Side-chain swaps in a nanobody against ribosomal protein uS15

The target was small ribosomal subunit protein uS15 from Roseiflexus castenholzii.

Target sequence: MALEKDEKTAIITDYQIHSSDTGSPQVQVALLTERINGLIEHLKVHPHDHHSRRGLLKLVGRRRRLLAYLASKDKDAYRKLIDSLGLRR

Starting nanobody, numbered sequentially along the chain: QVQLVESGGGLVQPGGSLRLSCAASGFIFSINFMNWVRQPPGKGLEWVSAIAAYSGNKYYADSVEGRFTIIRDNDKKMVYLQMTSLKTEDTAVYYCARVVFDDDDPTKWTIVPEGQGTQVTVSS

Computed backbone of the complex, before any changes:
């Protein structure tokens, strides 16, 4: 499932480092996490939707790479982000 | 820092009603699955109810279905548990809890109670 426009705006606002921040790793991970959580819910109802399952795995991989980048640059920011998103490694 | 603060418990007679509240802060509430779990006296944690983050779908343990209602308010970052037709076996400490997912494997998750809980005692 795709994010609603208003949901994307709320996530961007909550995680902006500055007013122009629409592409930071934190914002990108937050947006990916909302999409991932929506796909997790979808697949509970539609467990044989292999296209959505493949999409889920792609998004998880992209989020993992961004989280690894953030962890290498700022471990405290990484820890705060995963905690606020309800994630663990 | 993540905080979950439960309230609204008390002593009620069988057949009575209570509404539990959970105030959340320190995490992005709107994207987290939220749960109620309970710990009856001398027993381990027992799952009671869940509400999905995206769909808003509500789920209940068989023992409470039809009697309890879970409600979320994303604007206020609150979860509620409306309990009716209470029975003595509903006596427990009730915790709200979020789901924490593994960042690599979406099939791995845990329910994490993080507050002090609120005591519900159903006794005549």
């Amino acid at each position: 499932m795709a994010l609603e426009k208003d949901e994307k705006t709320a996530i961007i606002t909550d995680y902006q480092i500055h007013s122009s921040d629409t592409g930071s790793p934190q914002v990108q991970v937050a947006l990916l996490t909302e999409r991932i959580n929506g796909l997790i819910e979808h697949l509970k109802v539609h467990p044989h939707d292999h296209h959505s399952r493949r999409g889920l795995l792609k998004l998880v991989g992209r989020r993992r790479r961004l989280l690894a980048y953030l962890a290498s640059k700022d471990k405290d920011a990484y820890r705060k982000l995963i905690d606020s998103l309800g994630l663990r490694r | 820092q993540v905080q979950l603060v439960e309230s609204g418990g008390g002593l009620v007679q069988p057949g009575g009603s209570l509404r539990l509240s959970c105030a959340a802060s320190g995490f992005i509430f709107s994207i987290n699955f939220m749960n109620w779990v309970r710990q009856p006296p001398g027993k381990g944690l027992e799952w009671v109810s869940a509400i999905a983050a995206y769909s808003g779908n509500k789920y209940y343990a068989d023992s409470v279905e039809g009697r309890f209602t879970i409600i979320r308010d994303n604007d206020k970052k609150m979860v509620y548990l409306q309990m009716t037709s209470l029975k003595t076996e509903d006596t427990a400490v009730y915790y709200c809890a979020r789901v924490v997912f593994d960042d690599d494997d979406p099939t791995k998750w845990t329910i994490v109670p993080e507050g002090q809980g609120t005591q519900v005692t159903v006794s005549s």

All structures and effects on binding described here were computed, not measured.

The first mutant combined F33W, Y54K and D103I, and it ranked far better than the start. In CDR3, Ile103 kept the aspartate's backbone hydrogen bonds to target Arg63 and Arg88 and added packing against Leu87. With target Leu67 also alongside, a hydrophobic side chain plausibly suited the spot. In CDR1, Trp33 gained a hydrogen bond to target Glu41 and reached Lys44, while Lys54 in CDR2 kept only the tyrosine's backbone bond to Glu41. The contributions could not be separated, and all three swaps entered the baseline.

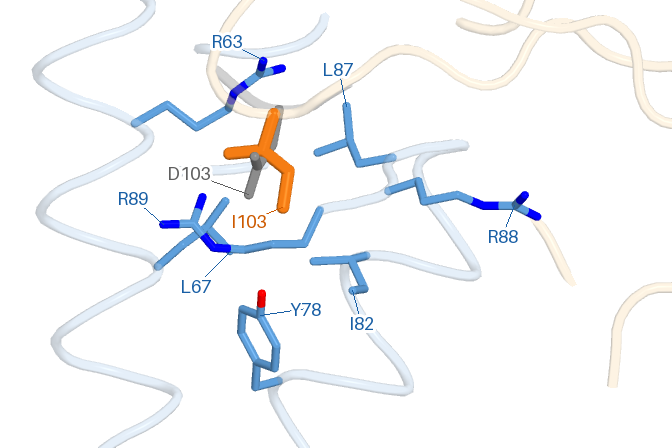
D103I, with the old side chain gray, the new one orange and target residues including Arg63, Leu67, Leu87 and Arg88 blue. Only one of the repeated predictions is pictured each time, with dashes for its possible hydrogen bonds; some don't hold up in repeat predictions, and the text doesn't count them.

With N32H, V100L and F101Y, predicted affinity decreased. His32 hydrogen-bonded to the target backbone at Leu85 and Gly86, and Tyr101 added contact with target Asn37. However, Leu100 lost the valine's contact with target Leu87, and binder Trp33 lost its Glu41 hydrogen bond and Lys44 packing. Those losses may have outweighed the gains, and the baseline stayed.

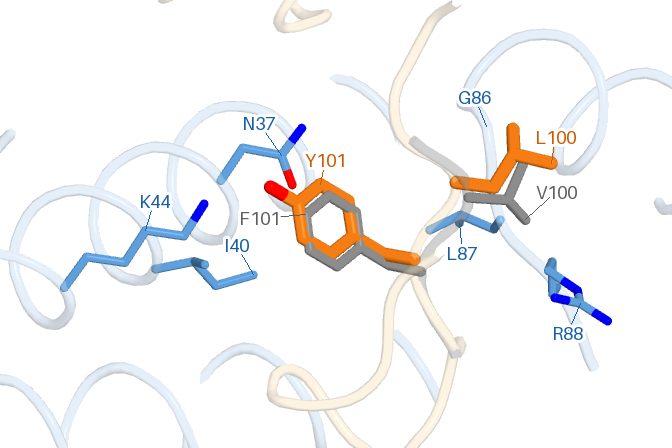
F101Y and V100L beside target Asn37, Ile40 and Gly86 to Arg88.

The mutant carrying V100S, I103E and D104E scored far below the baseline. It could not be placed reliably on the target, so only the old contacts offered clues. Val100 and Ile103 had both rested against target Leu87, and polar replacements probably weakened that hydrophobic patch. Glu104 kept the charge that had paired Asp104 with target Arg64 and Arg89, though on a longer side chain.

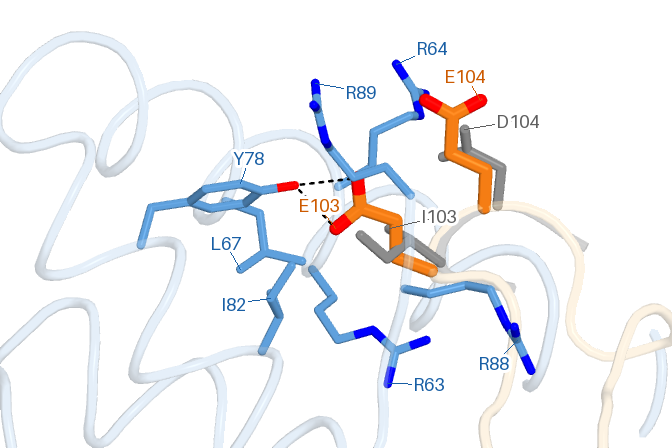
I103E and D104E with target Arg63, Arg64, Leu67, Arg88 and Arg89.

Next came I28V, K54V and I103D, which together ranked far worse. The model gave no trustworthy pose. Returning aspartate to position 103 removed a side chain that had packed against target Leu67 and Leu87, a likely cost because burying a charge strips it of water. Either valine could also have contributed.

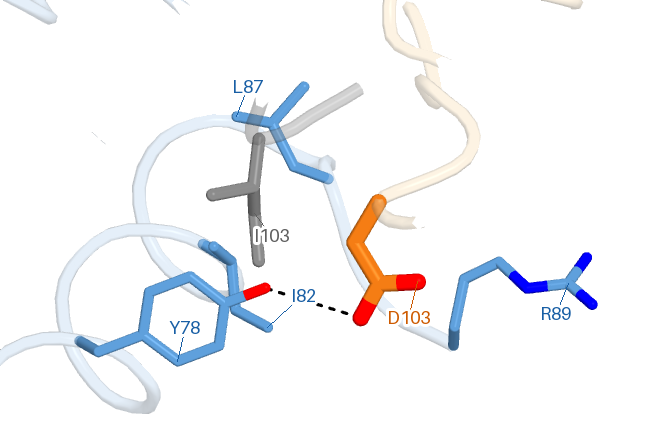
I103D, with the old binder overlaid on the new pose, and target Tyr78, Ile82, Leu87 and Arg89.

Swapping in N32I, K54G and F101I left predicted affinity about the same. Ile32 settled against target Leu85, which asparagine had only grazed. Ile101 lost the ring's contact with target Ile40 but kept the backbone bonds to Gly86 and Arg88. Meanwhile, binder positions 33, 53 and 54 lost hydrogen bonds to target Glu41, while Asn57 gained one. Gains and losses may have cancelled, and the swaps were not kept.

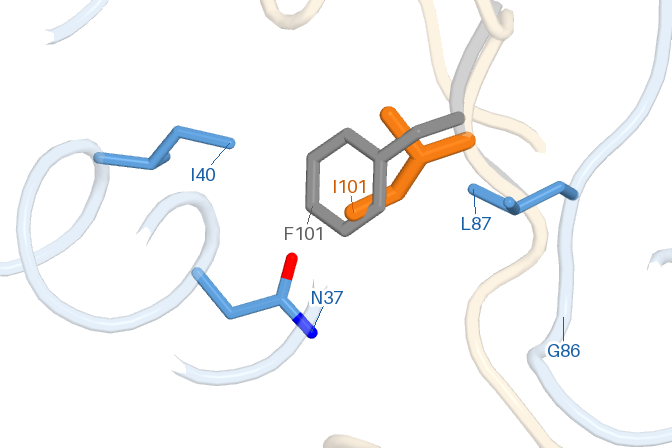
F101I near target Asn37, Ile40, Gly86 and Leu87.

A mutant with I28S, K54Y and I103F was predicted to bind far worse, and its placement was uncertain. Serine removed the hydrophobic side chain that had touched target Leu85. Phenylalanine kept position 103 hydrophobic, but a flat ring may have fitted poorly where branched isoleucine had sat. Neither explanation was tested alone.

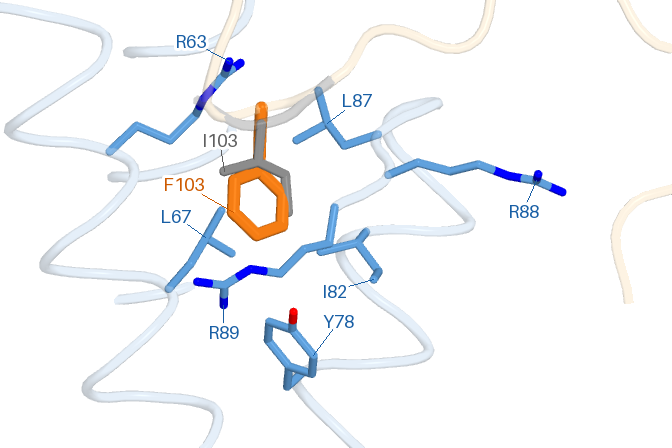
I103F among target Arg63, Leu67, Tyr78, Ile82 and Leu87.

The combination of I28V, S55T and N57I scored above the baseline and replaced it. Val28 preserved both the backbone bond to target Ser84 and the packing against Leu85. In CDR2, Thr55 kept serine's hydrogen bonds to target Glu41 and also packed against it, presumably through its extra methyl group. Ile57, like the asparagine before it, hardly reached target Val45. The threonine's packing was a plausible source of the gain, though it was not isolated.

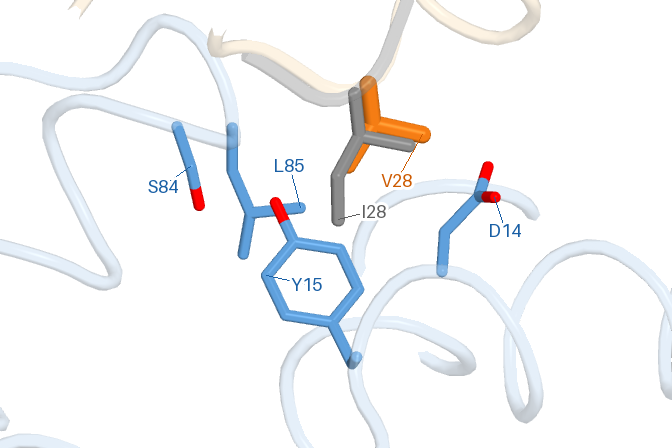
I28V beside target Asp14, Tyr15, Ser84 and Leu85.

On that new baseline, K54N, R98Y and I103W decreased predicted affinity sharply. Lys54 had by then formed salt bridges with target Glu7 and Glu34, and Arg98 had held target Asp83 through a salt bridge and a hydrogen bond. The neutral replacements lost all of these. Trp103 kept its backbone bonds but contacted target Arg64 and Ala68 in place of Ile82 and Leu87, suggesting that it was too large for the isoleucine's niche.

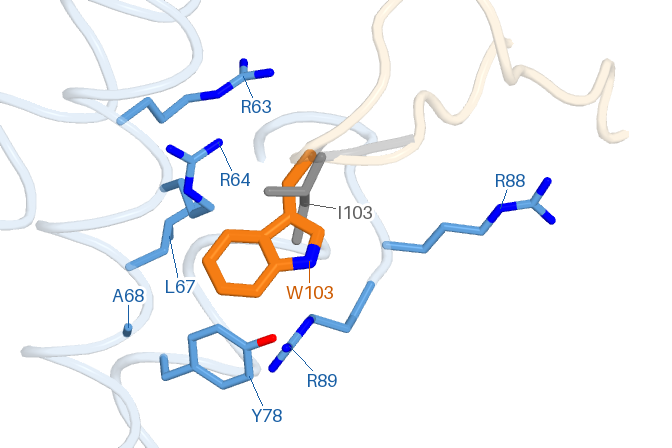
I103W with target Arg63, Arg64, Leu67, Ala68 and Arg88.

K54Y, I103D and T110K gave a mutant that ranked far worse, with no dependable pose. The first two swaps restored starting residues, giving up the lysine's charge and the isoleucine's hydrophobic surface. The third put a positive charge where threonine had lain at the edge of target Arg88, so repulsion was also possible.

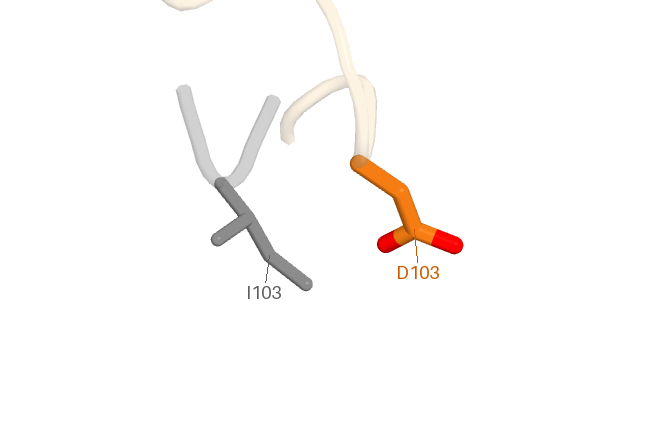
I103D, with the old binder overlaid on the new pose and no target residues drawn.

After G26Q, V28F and A52Y, the design scored about level with the baseline. Phe28 spread across target Ile11, Tyr15, Ala30, Leu81 and Leu85 but gave up the backbone bond to Ser84. Tyr52 gained packing and a hydrogen bond with target Lys44 as binder Trp33 lost contact with that residue, and Gln26 stayed peripheral. The larger side chains seemed to trade one interaction for another, and none was carried forward.

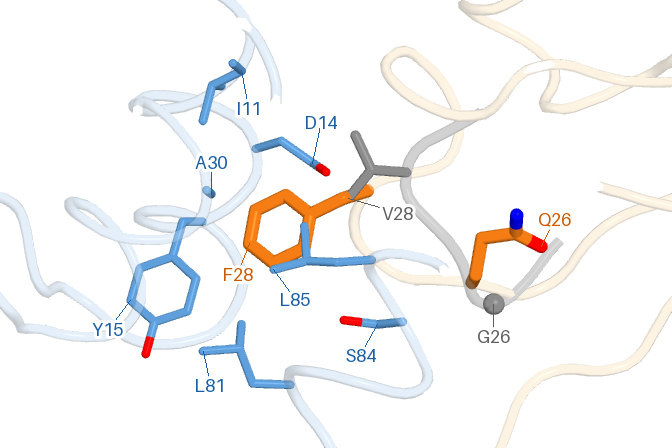
V28F and G26Q with target Ile11, Tyr15, Leu81, Ser84 and Leu85.

The A52K, V100Q and K108W mutant was predicted to bind far worse and yielded no reliable complex. Ala52 had sat against target Glu41 and Val100 against the target loop from Gly86 to Arg88, so longer polar side chains may have disrupted two close fits. Lys108 had scarcely met target Arg88, leaving the tryptophan's role unexplained.

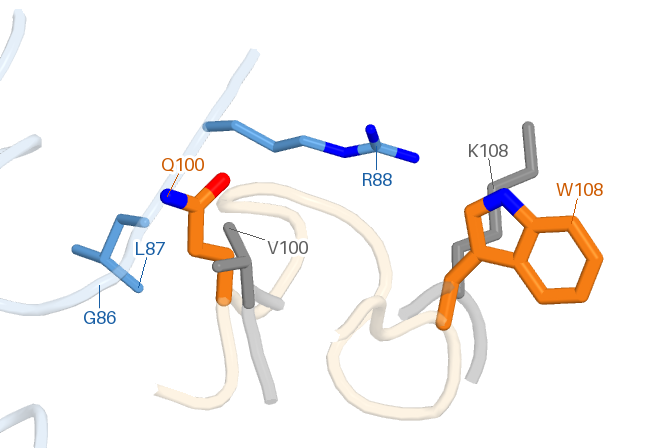
V100Q and K108W next to target Gly86, Leu87 and Arg88.

Combining W33D, K54G and F101I put the design far below the baseline. Asp33 brought a negative charge close to target Glu41, where tryptophan had packed and hydrogen-bonded, and binder positions 53 to 55 all lost their backbone bonds to that glutamate. Ile101 again kept its backbone bonds. Because K54G and F101I had been tolerated earlier, albeit in a different background, W33D was the likeliest cause.

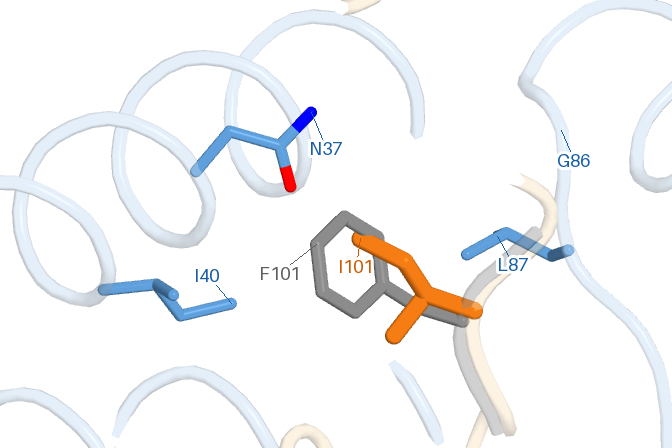
F101I shown with target Asn37, Ile40, Gly86 and Leu87.

Predicted affinity increased with N32I, F101I and T110S, and this mutant became the baseline. Ile32 again packed against target Leu85, while Ile101 let go of target Ile40 but stayed paired with the backbone of Gly86 and Arg88. Ser110 remained marginal, and binder Lys54 lost its salt bridge to target Glu7. The same two isoleucines had brought no gain alongside K54G, so preserving the CDR2 bonds to Glu41 may have let their benefit show, although other residues differed too.

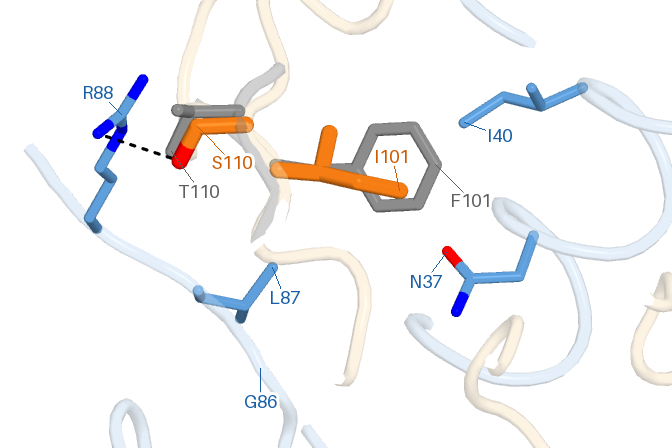
F101I and T110S near target Asn37, Ile40 and Gly86 to Arg88.

The mutant with W33D, K54G and K58T ranked far worse. Asp33 once more faced the like charge of target Glu41, and binder positions 53 to 55 lost their hydrogen bonds to it. Position 58 made no lasting contact as either lysine or threonine. Charge repulsion, perhaps compounded by a more flexible glycine-containing loop, was the simplest reading.

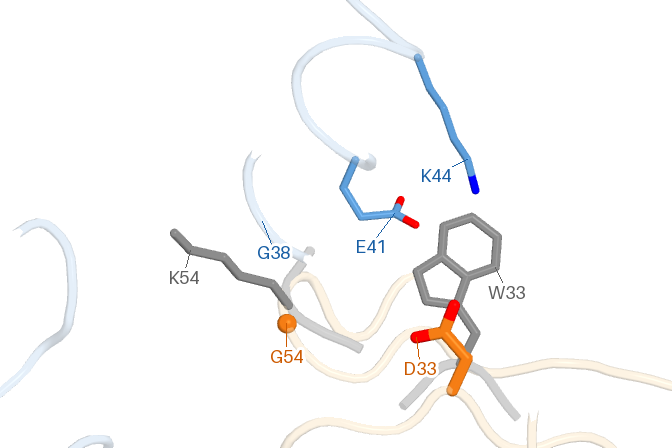
W33D and K54G beside target Gly38, Glu41 and Lys44.

With I32Y, R98S and D102Y, the design was predicted to bind far worse, and no convincing pose emerged. Serine could not reproduce the salt bridge from Arg98 to target Asp83, and tyrosine may have been too bulky where Ile32 had met target Leu85. Asp102 had only brushed target Arg63, Arg88 and Arg89, though its charge may have complemented them.

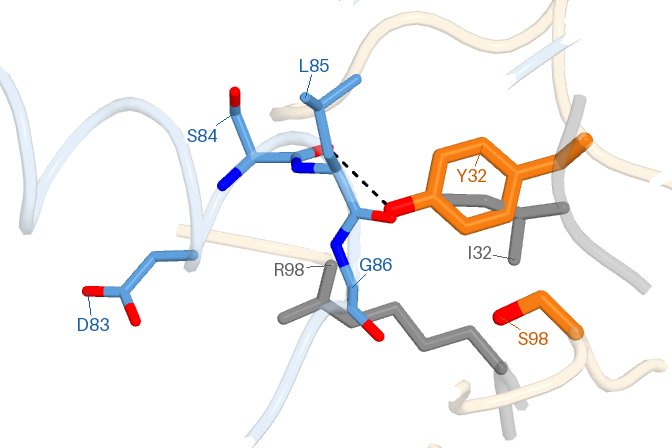
I32Y and R98S with target Asp83, Ser84, Leu85 and Gly86.

The best design overall came from the N32I, F101I and T110S mutant, which also carried I28V, F33W, Y54K, S55T, N57I and D103I. It ranked far better than the start and had a confidently modelled interface.

Final sequence: QVQLVESGGGLVQPGGSLRLSCAASGFVFSIIWMNWVRQPPGKGLEWVSAIAAKTGIKYYADSVEGRFTIIRDNDKKMVYLQMTSLKTEDTAVYYCARVVIDIDDPTKWSIVPEGQGTQVTVSS

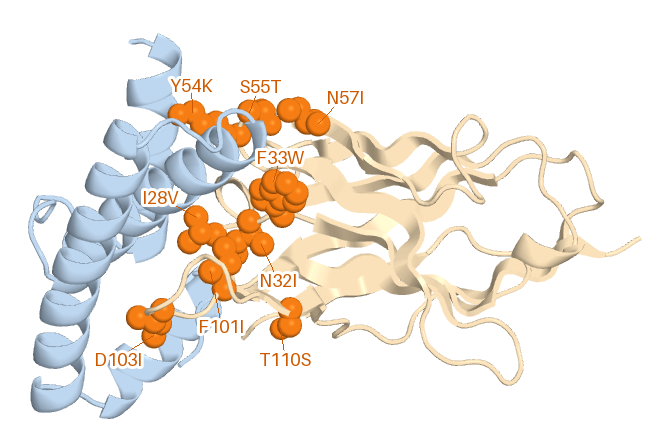
The final complex, with the target pale blue, the binder pale orange and side chains that differ from the start as orange spheres.

Taken together, the predictions favored a CDR3 that paired its backbone with target Gly86 and Arg88 and carried compact hydrophobic side chains: valine at 100, isoleucine or phenylalanine at 101, and isoleucine at 103 against target Leu67, Ile82 and Leu87. Complementary charges flanked that stretch, with binder Arg98 meeting target Asp83 and binder Asp104 meeting target Arg64 and Arg89.

They also favored surrounding target Glu41 with hydrogen-bond donors from binder Trp33, the backbone of positions 53 to 55 and the Thr55 hydroxyl, while aliphatic residues at binder positions 28 and 32 covered target Leu85. The changes to avoid, each seen only in combination with others, were an acid at 33, an acid or aromatic ring at 103, a polar residue at 100 and the loss of Arg98. Extra contacts brought no predicted gain when they displaced established hydrogen bonds to target Glu41 or Ser84.